Student: The target is a bacterial CBS domain-containing protein, and the binder is a 74-residue minibinder.
Target sequence: MTLASLLRTGSPIVSIGPDATVFEAIGRMVEHNVGSILVTEGDALRGIFTERDYLRRIALEGRTSRETAVRDVMTADLITVSPEDSVDGCLATMTERKIRHLPVLRDGELLGVVSIGDLVRARLEEARGEVEGLKHFVTGGYPG
Starting binder sequence: MSEIEELEKEIEEMTRGLKKFIAVNAGGGQSKEEVKKQIKELRESIKDLGSDNPLIKEEKEVIIDELDDVLEDD

Structure prediction before any mutation:
């Protein structure tokens, strides 16, 4: 299974500018029910701001979310993937690098972001489909 | 429903605590010590959730490691 099948759901990209406050970023994350928000400047992906970034950089440094620009606390050294990458490969990367979100690009174009929860759900649904197919095979022959 | 629906609910519960913590604390006004205490409580709450399913365990471990990293940076 590749990321391409997950991206076909058509969810909008949730993003914010680098000069926006952390408070504004959190507001958009809550509004859209996401654990991260992409930081873009025009069409350029500049970074990602995550729940980990909030915990690590606001809580420890005594800063306020209202007075801190996202560019000052975001993750700028991004690990990105392509829609042709496998779900299992991405899960392995997330586990090894201890990250929960991967921006998805094709030829420099931002297509979206996938979370570890998205990938786990995809794997659970794949397993369910295999079990249901096997059940129909072994239980077939009942007229009805 | 199915075991899959229960596992999806567990995924959502593991992340809901973190999102709620961030939403509540986004306005500021708490001391560093109060925030640390709440992060520790969140960590323990998430640690107590979940099943033995390897995929759920992967998501849980990533979250727990993030919280541990925050607590150790002091």
């Amino acid at each position: 299974m590749t990321l391409a099948s997950l991206l076909r759901t058509g969810s909008p990209i949730v993003s914010i500018g680098p000069d926006a406050t952390v408070f504004e970023a959190i507001g958009r994350m809550v509004e859209h029910n996401v654990g991260s928000i992409l930081v873009t400047e025009g069409d350029a992906l500049r970074g990602i701001f995550t729940e980990r970034d909030y915990l690590r950089r606001i809580a420890l440094e005594g800063r306020t979310s209202r007075e801190t620009a996202v560019r000052d606390v975001m993750t700028a050294d991004l690990i990105t993937v392509s829609p042709e990458d496998s779900v299992d490969g991405c899960l392995a990367t997330m586990t090894e690098r201890k990250i929960r979100h991967l921006p998805v690009l094709r030829d420099g174009e931002l297509l979206g972001v996938v979370s570890i929860g998205d990938l786990v759900r995809a794997r659970l649904e794949e397993a369910r489909g295999e079990v249901e197919g096997l059940k129909h095979f072994v239980t077939g022959g009942y007229p009805g | 429903m199915s075991e899959i629906e229960e596992l999806e609910k567990e995924i959502e519960e593991m992340t809901r605590g973190l999102k709620k913590f961030i939403a509540v604390n986004a306005g500021g006004g708490q001391s560093k010590e109060e925030v640390k205490k709440q992060i520790k409580e969140l960590r323990e709450s998430i640690k107590d959730l979940g099943s033995d399913n390897p995929l759920i365990k992967e998501e849980k471990e990533v979250i727990i490691d993030e919280l541990d990293d925050v607590l150790e940076d002091d």

Tutor: Every structure and binding effect here is computed, not measured, and would need experiments to confirm it. "The parent" means the best design so far, at first the starting design.

Student: Trial 1 is L55F. The binder's L55 sits in the loop before helix 3, packed on the target's V120, R123 and L124. What does a larger aromatic do there?

Tutor: It is predicted to weaken binding, so the parent keeps L55. The model settles on no reliable placement for F55, so there are no new contacts to read. Perhaps the bulkier ring suits this spot poorly.

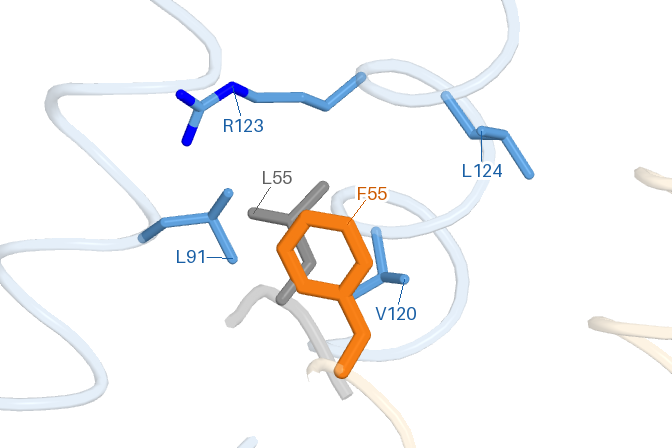
Close-up of L55F, with the old side chain in gray, the new one in orange and the target's L91, V120, R123 and L124 in blue. Only one of the repeated predictions is pictured each time, with dashes for its possible hydrogen bonds; the text counts only contacts that most of the models share.

Student: Trial 2 is K19L. K19, on helix 1 of the binder, only grazes the target's N33, V34, G35 and E51.

Tutor: This swap is predicted to strengthen binding by a large margin, and L19 joins the parent. The leucine packs on the target's M29, V30 and N33. A likely reason is that a greasy side chain suits M29 and V30 better than a charged lysine does.

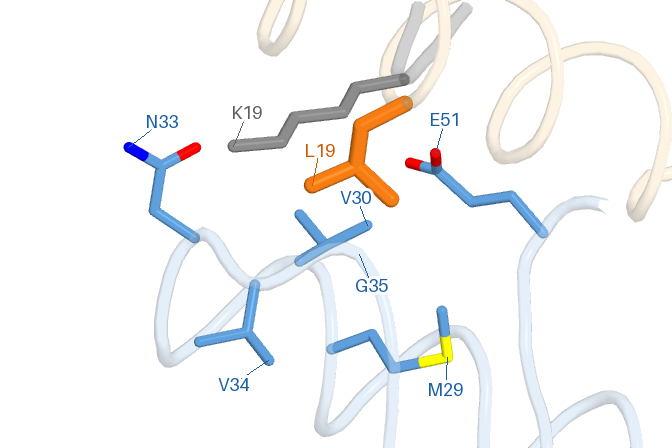
Close-up of K19L beside the target's M29, V30, N33, V34, G35 and E51.

Student: Trial 3 joins three swaps, I4Y/V62S/E66M. On helix 1, I4 packs on the target's L124 and R128. On helix 3, V62 packs on T95, R100 and I116, while E66 packs on R52, hydrogen-bonds to its backbone and forms a salt bridge with R100.

Tutor: Together they are predicted to strengthen binding greatly, and all three carry forward. Y4 now reaches the target's A127 as well, S62 hydrogen-bonds to R100, and M66 packs on E51 and R52. The binder's unchanged E59 picks up a salt bridge with R100, which may make up for the one E66 gave away. No single swap can be credited.

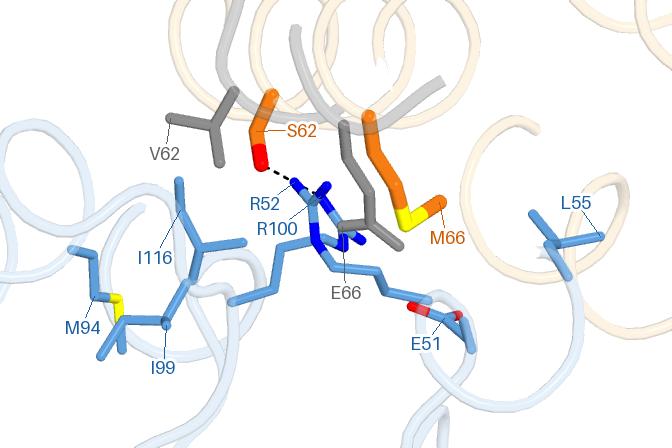
Close-up of V62S and E66M beside the target's E51, R52, L55, M94, I99, R100 and I116.

Student: Trial 4 is A26N/K32L/I63F. A26, on helix 1, packs on the target's I26 and Y54, and its backbone hydrogen-bonds to Y54 and S65. K32, on helix 2, hardly meets L60, and I63, on helix 3, packs on R100.

Tutor: The trio is predicted to weaken binding severely, so the parent stands. Yet the contacts look healthy: N26 keeps those backbone bonds and its side chain adds hydrogen bonds to S65 and the backbone of F23, L32 packs on L60, and F63 still packs on R100. They don't explain the drop, and nothing here separates the three swaps.

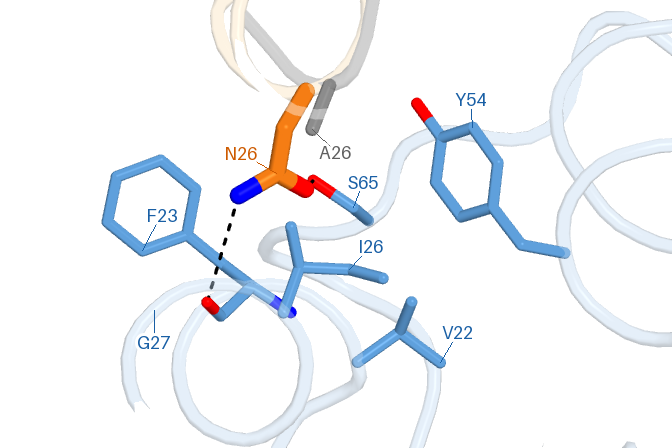
Close-up of A26N beside the target's V22, F23, I26, G27, Y54 and S65.

Student: Trial 5 is E59R/V70A, both on helix 3. E59 forms a salt bridge with the target's R100 and hydrogen-bonds to the backbone of G117. V70 packs on L55, R56 and L60.

Tutor: The pair is predicted to weaken binding severely, and neither swap is kept. R59 turns to a salt bridge with the target's E51, while A70 touches only L55. Putting a positive charge near R100 and trimming a packed side chain could both hurt, but the trial can't divide the blame.

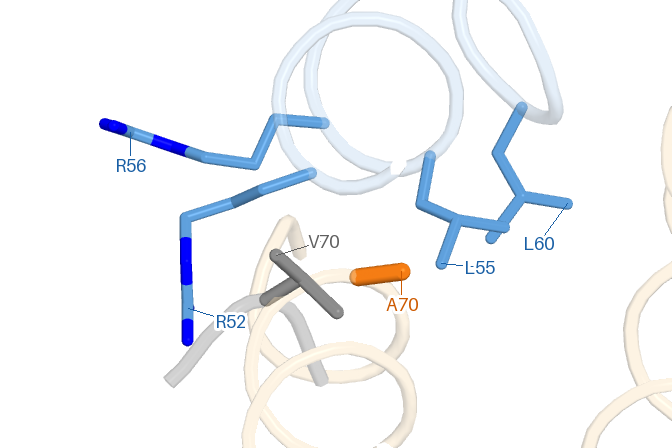
Close-up of V70A beside the target's R52, L55, R56 and L60.

Student: Trial 6 is T15E/D74H. T15, on helix 1, skims the target's R100 and R121. D74, at the binder's tail end, skims L60.

Tutor: The two are predicted to strengthen binding plainly, and both join the parent. E15 forms a salt bridge with R121. H74 packs on R56 and L60, and its side chain hydrogen-bonds to the backbone of R56. An acid facing an arginine is a sensible match, though the share owed to each swap is unknown.

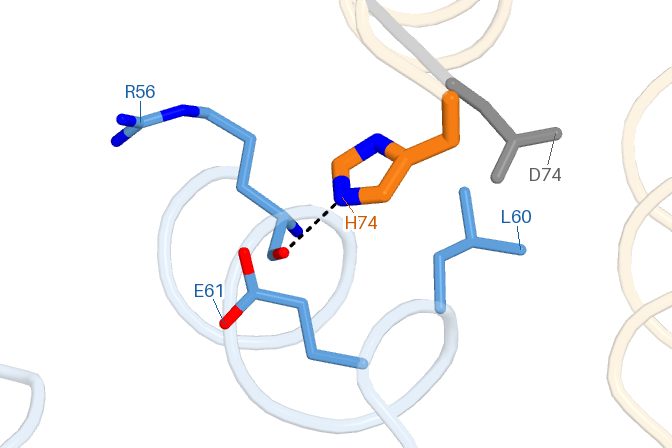
Close-up of D74H beside the target's R56, L60 and E61.

Student: Trial 7 is E8F. E8, on helix 1, lies at the fringe of the target's R121 and L124.

Tutor: Binding is predicted to stay about the same, so E8 remains. F8 packs on R121, L124 and E125. The added packing may be offset by losing a negative charge near R121.

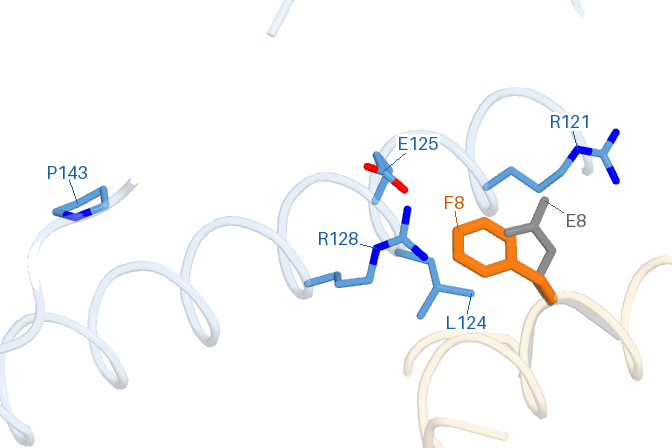
Close-up of E8F beside the target's R121, L124, E125, R128 and P143.

Student: Trial 8 is E12L/N25L, both on helix 1. E12 just brushes the target's R121. N25 packs on Y54 and hydrogen-bonds to it through both backbone and side chain.

Tutor: The pair is predicted to leave binding essentially unchanged, and the parent stays. L12 has no steady contact with the target. L25 loses the side-chain hydrogen bond but keeps the packing and the backbone one, which may be why so little shifts.

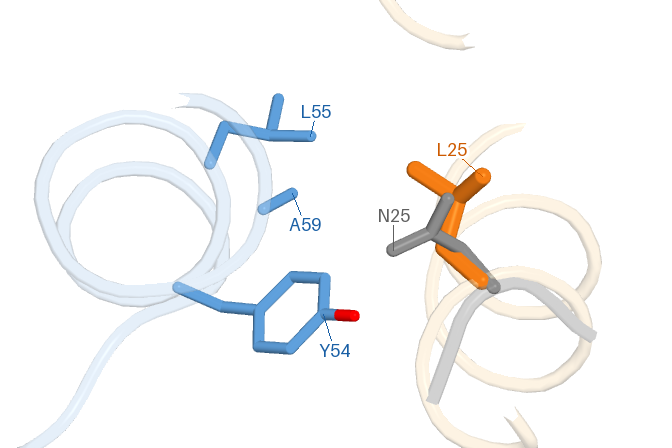
Close-up of N25L beside the target's Y54, L55 and A59.

Student: Trial 9 is L7M/A23L, again on helix 1. L7 packs on the target's L124, and A23 sits at the edge of I26 and V30.

Tutor: No real change in binding is predicted, so neither swap is adopted. M7 still packs on L124, and L23 now packs on V30. Methionine and leucine are similar in size and greasiness, which fits the steady result at position 7.

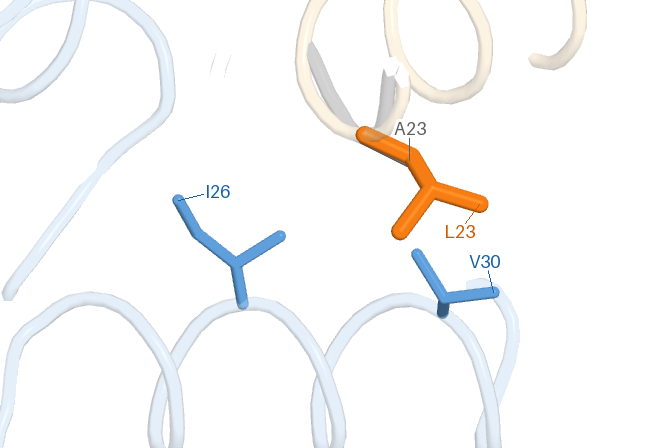
Close-up of A23L beside the target's I26 and V30.

Student: Trial 10 is L7M alone, with L7 packed on the target's L124 as before.

Tutor: It is predicted to be neutral too, and L7 stays. M7 holds the same contact with L124, one greasy side chain standing in for another.

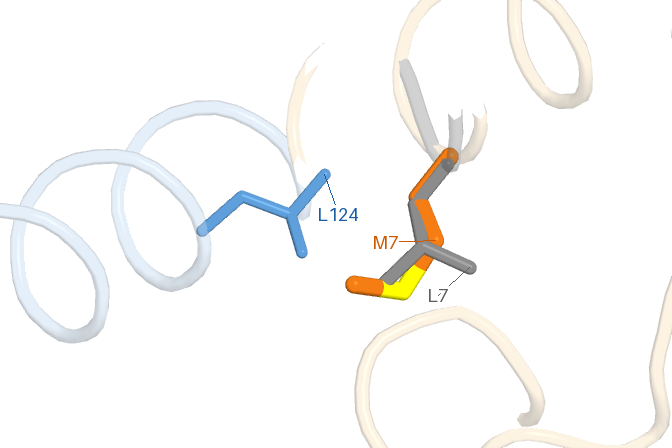
Close-up of L7M beside the target's L124.

Student: Trial 11 is E8F/L55S. E8 still skirts the target's R121 and L124, and the loop's L55 packs on L124.

Tutor: Binding is predicted to hold level, and the parent is kept. F8 packs on R121, L124 and E125, while S55 merely grazes V120 and L124. F8's packing may cover for what the small, polar serine gives up, but the pair doesn't show that.

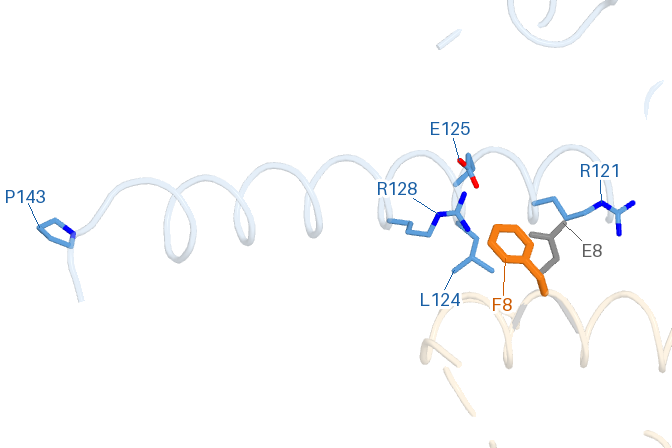
Close-up of E8F beside the target's R121, L124, E125, R128 and P143.

Student: Trial 12 is K32V/E59L. K32 lies close to the target's L60 without packing on it, and E59 forms a salt bridge with R100.

Tutor: The two are predicted to make little difference, so both old residues stay. V32 packs on L60. L59 gives up the salt bridge and only skims I116, G117 and V120. Packing gained at one site may balance charge lost at the other.

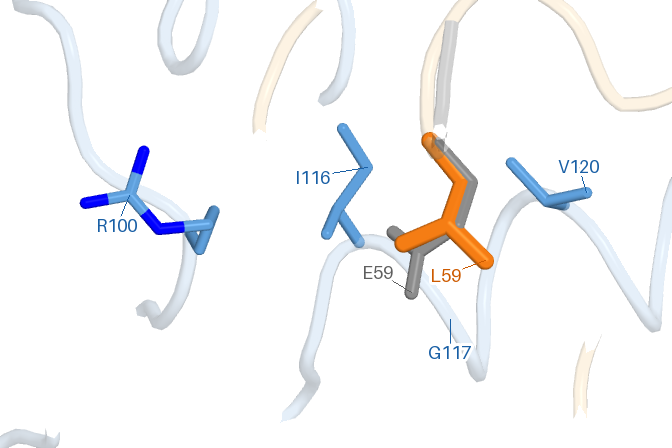
Close-up of E59L beside the target's R100, I116, G117 and V120.

Student: Trial 13 is L19R/A26I. L19 packs on the target's M29, V30 and N33. A26 packs on I26 and Y54, with backbone hydrogen bonds to Y54 and S65.

Tutor: Binding is predicted to come out about even, and the parent is unchanged. R19 trades the greasy contacts with M29 and V30 for a salt bridge with E51 and hydrogen bonds to N33 and the backbone of V34. I26 on the binder keeps the backbone bonds and packs on more of the target, F23 and S65 included. Polar gains may roughly repay the lost greasy packing.

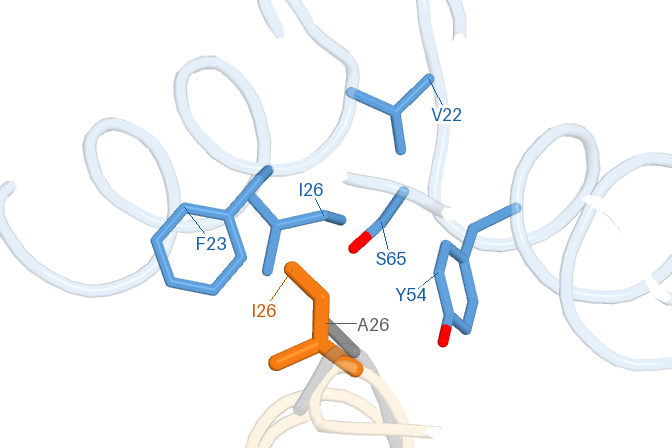
Close-up of A26I beside the target's V22, F23, I26, Y54 and S65.

Student: Trial 14 is D73E. D73, near the end of helix 3, is only loosely in touch with the target's R56.

Tutor: This swap is predicted to change binding hardly at all, so D73 stays. E73 does form a salt bridge with R56, but the acid was already nearby, so the charge pattern is the same.

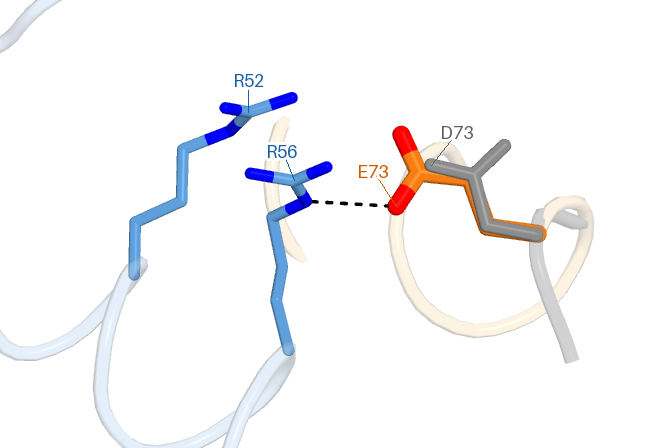
Close-up of D73E beside the target's R52 and R56.

Student: Trial 15 is A23L by itself, where A23 just meets the target's I26 and V30.

Tutor: It is predicted to leave binding where it was, and the alanine remains. L23 packs on V30, but that extra contact earns no visible benefit, and the contacts don't say why.

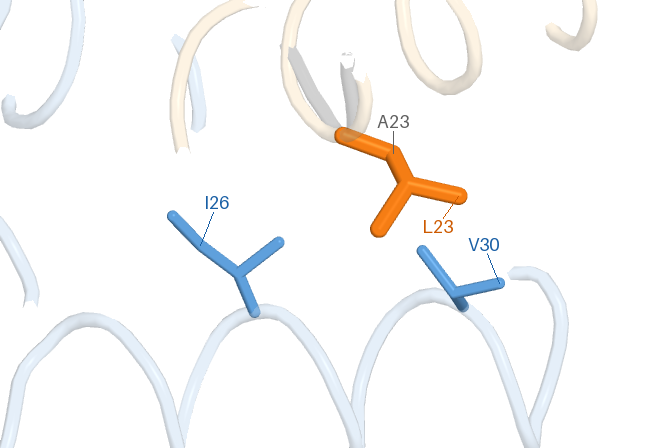
Close-up of A23L beside the target's I26 and V30.

Student: Trial 16 is E58R. E58, on helix 3, forms a salt bridge with the target's R123.

Tutor: Despite the reversed charge, binding is predicted to stay level, and E58 is retained. R58 packs on L91 and hydrogen-bonds to its backbone and to T95. Those new contacts may pay for the lost salt bridge.

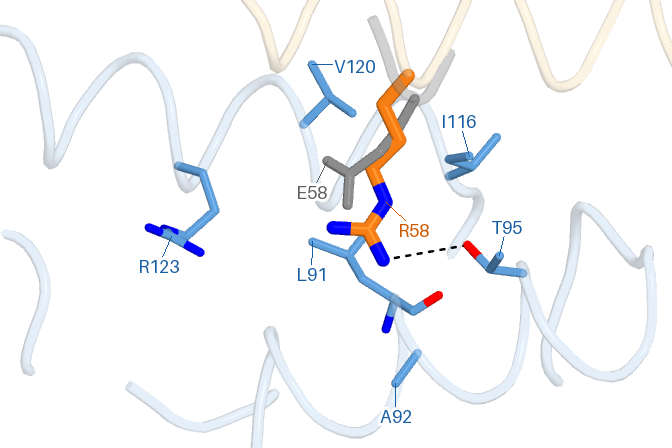
Close-up of E58R beside the target's L91, A92, T95, I116, V120 and R123.

Student: Trial 17 is F21N/I22A/P54L. On helix 1, F21 packs on the target's L55, and I22 packs on I26, E51, Y54 and L55. P54, in the loop, has no steady contact.

Tutor: The set is predicted to weaken binding severely, so the parent stands. The model gives no trustworthy placement for any of the three new residues. Losing two greasy side chains from the middle of helix 1 is a plausible cause, though P54L came along too.

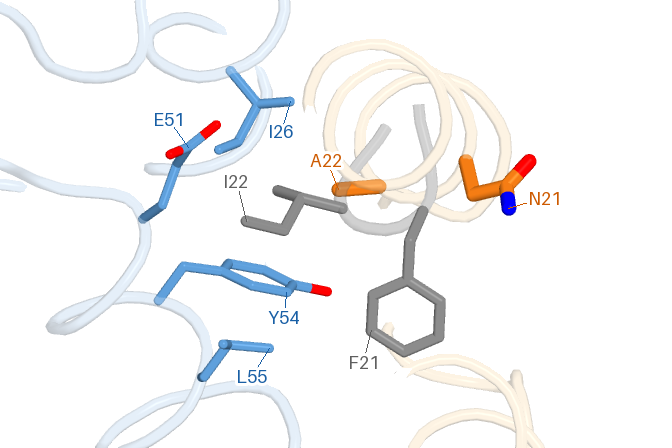
Close-up of F21N and I22A, with the variant laid onto the earlier design's pose, beside the target's I26, E51, Y54 and L55.

Student: Trial 18 is P54V, at that same loop position without steady target contact.

Tutor: It is predicted to be neutral, and P54 stays. V54 doesn't touch the target steadily either, which fits the flat result.

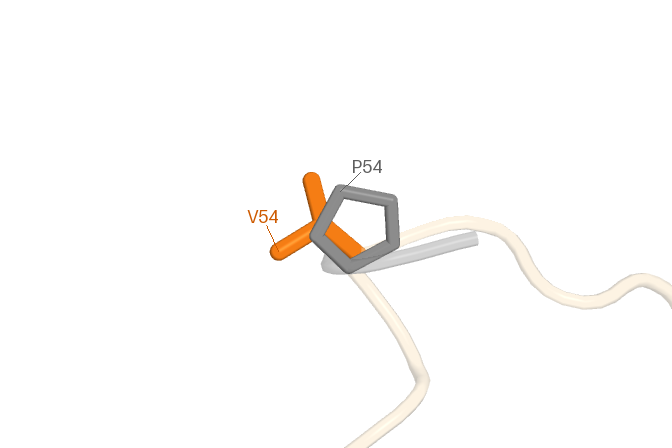
Close-up of P54V, where no target residue is close enough to be drawn.

Student: Which design ends up best overall?

Tutor: The parent from trial 6, carrying I4Y, T15E, K19L, V62S, E66M and D74H. It is predicted to bind far more strongly than the starting design.
Final binder sequence: MSEYEELEKEIEEMERGLLKFIAVNAGGGQSKEEVKKQIKELRESIKDLGSDNPLIKEEKESIIDMLDDVLEDH

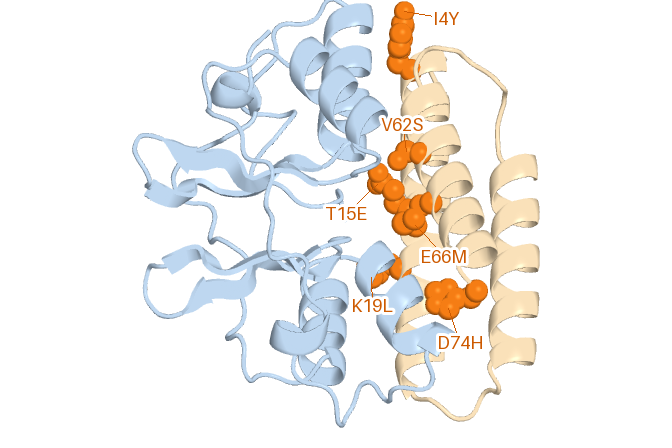
The whole final complex, with the target in pale blue, the binder in pale orange and the side chains that differ from the start as orange spheres.

Student: So what does this target want from a binder?

Tutor: The predictions favor a greasy stripe along helix 1. Y4 and L7 lie on the target's L124, F21 and I22 cover L55 and its neighbors, and L19 meets M29 and V30. L19 is the clearest single gain, though arginine held level there alongside A26I. Position 7 accepts leucine or methionine.

The target's arginines call for acids around them: E15 for R121, E58 for R123, E59 for R100 and D69 for R52. These are not all essential, since E58R is neutral and E59L is neutral beside K32V. V70 and H74 add packing around R56 and L60.

As for what to avoid, phenylalanine at 55 is the one loss pinned to a single swap. Stripping F21 and I22 together, or pairing E59R with V70A, also looks costly, with the blame shared. Be wary of A26N/K32L/I63F, whose contacts looked fine. More contact alone is no promise of a gain, as E8F and A23L show.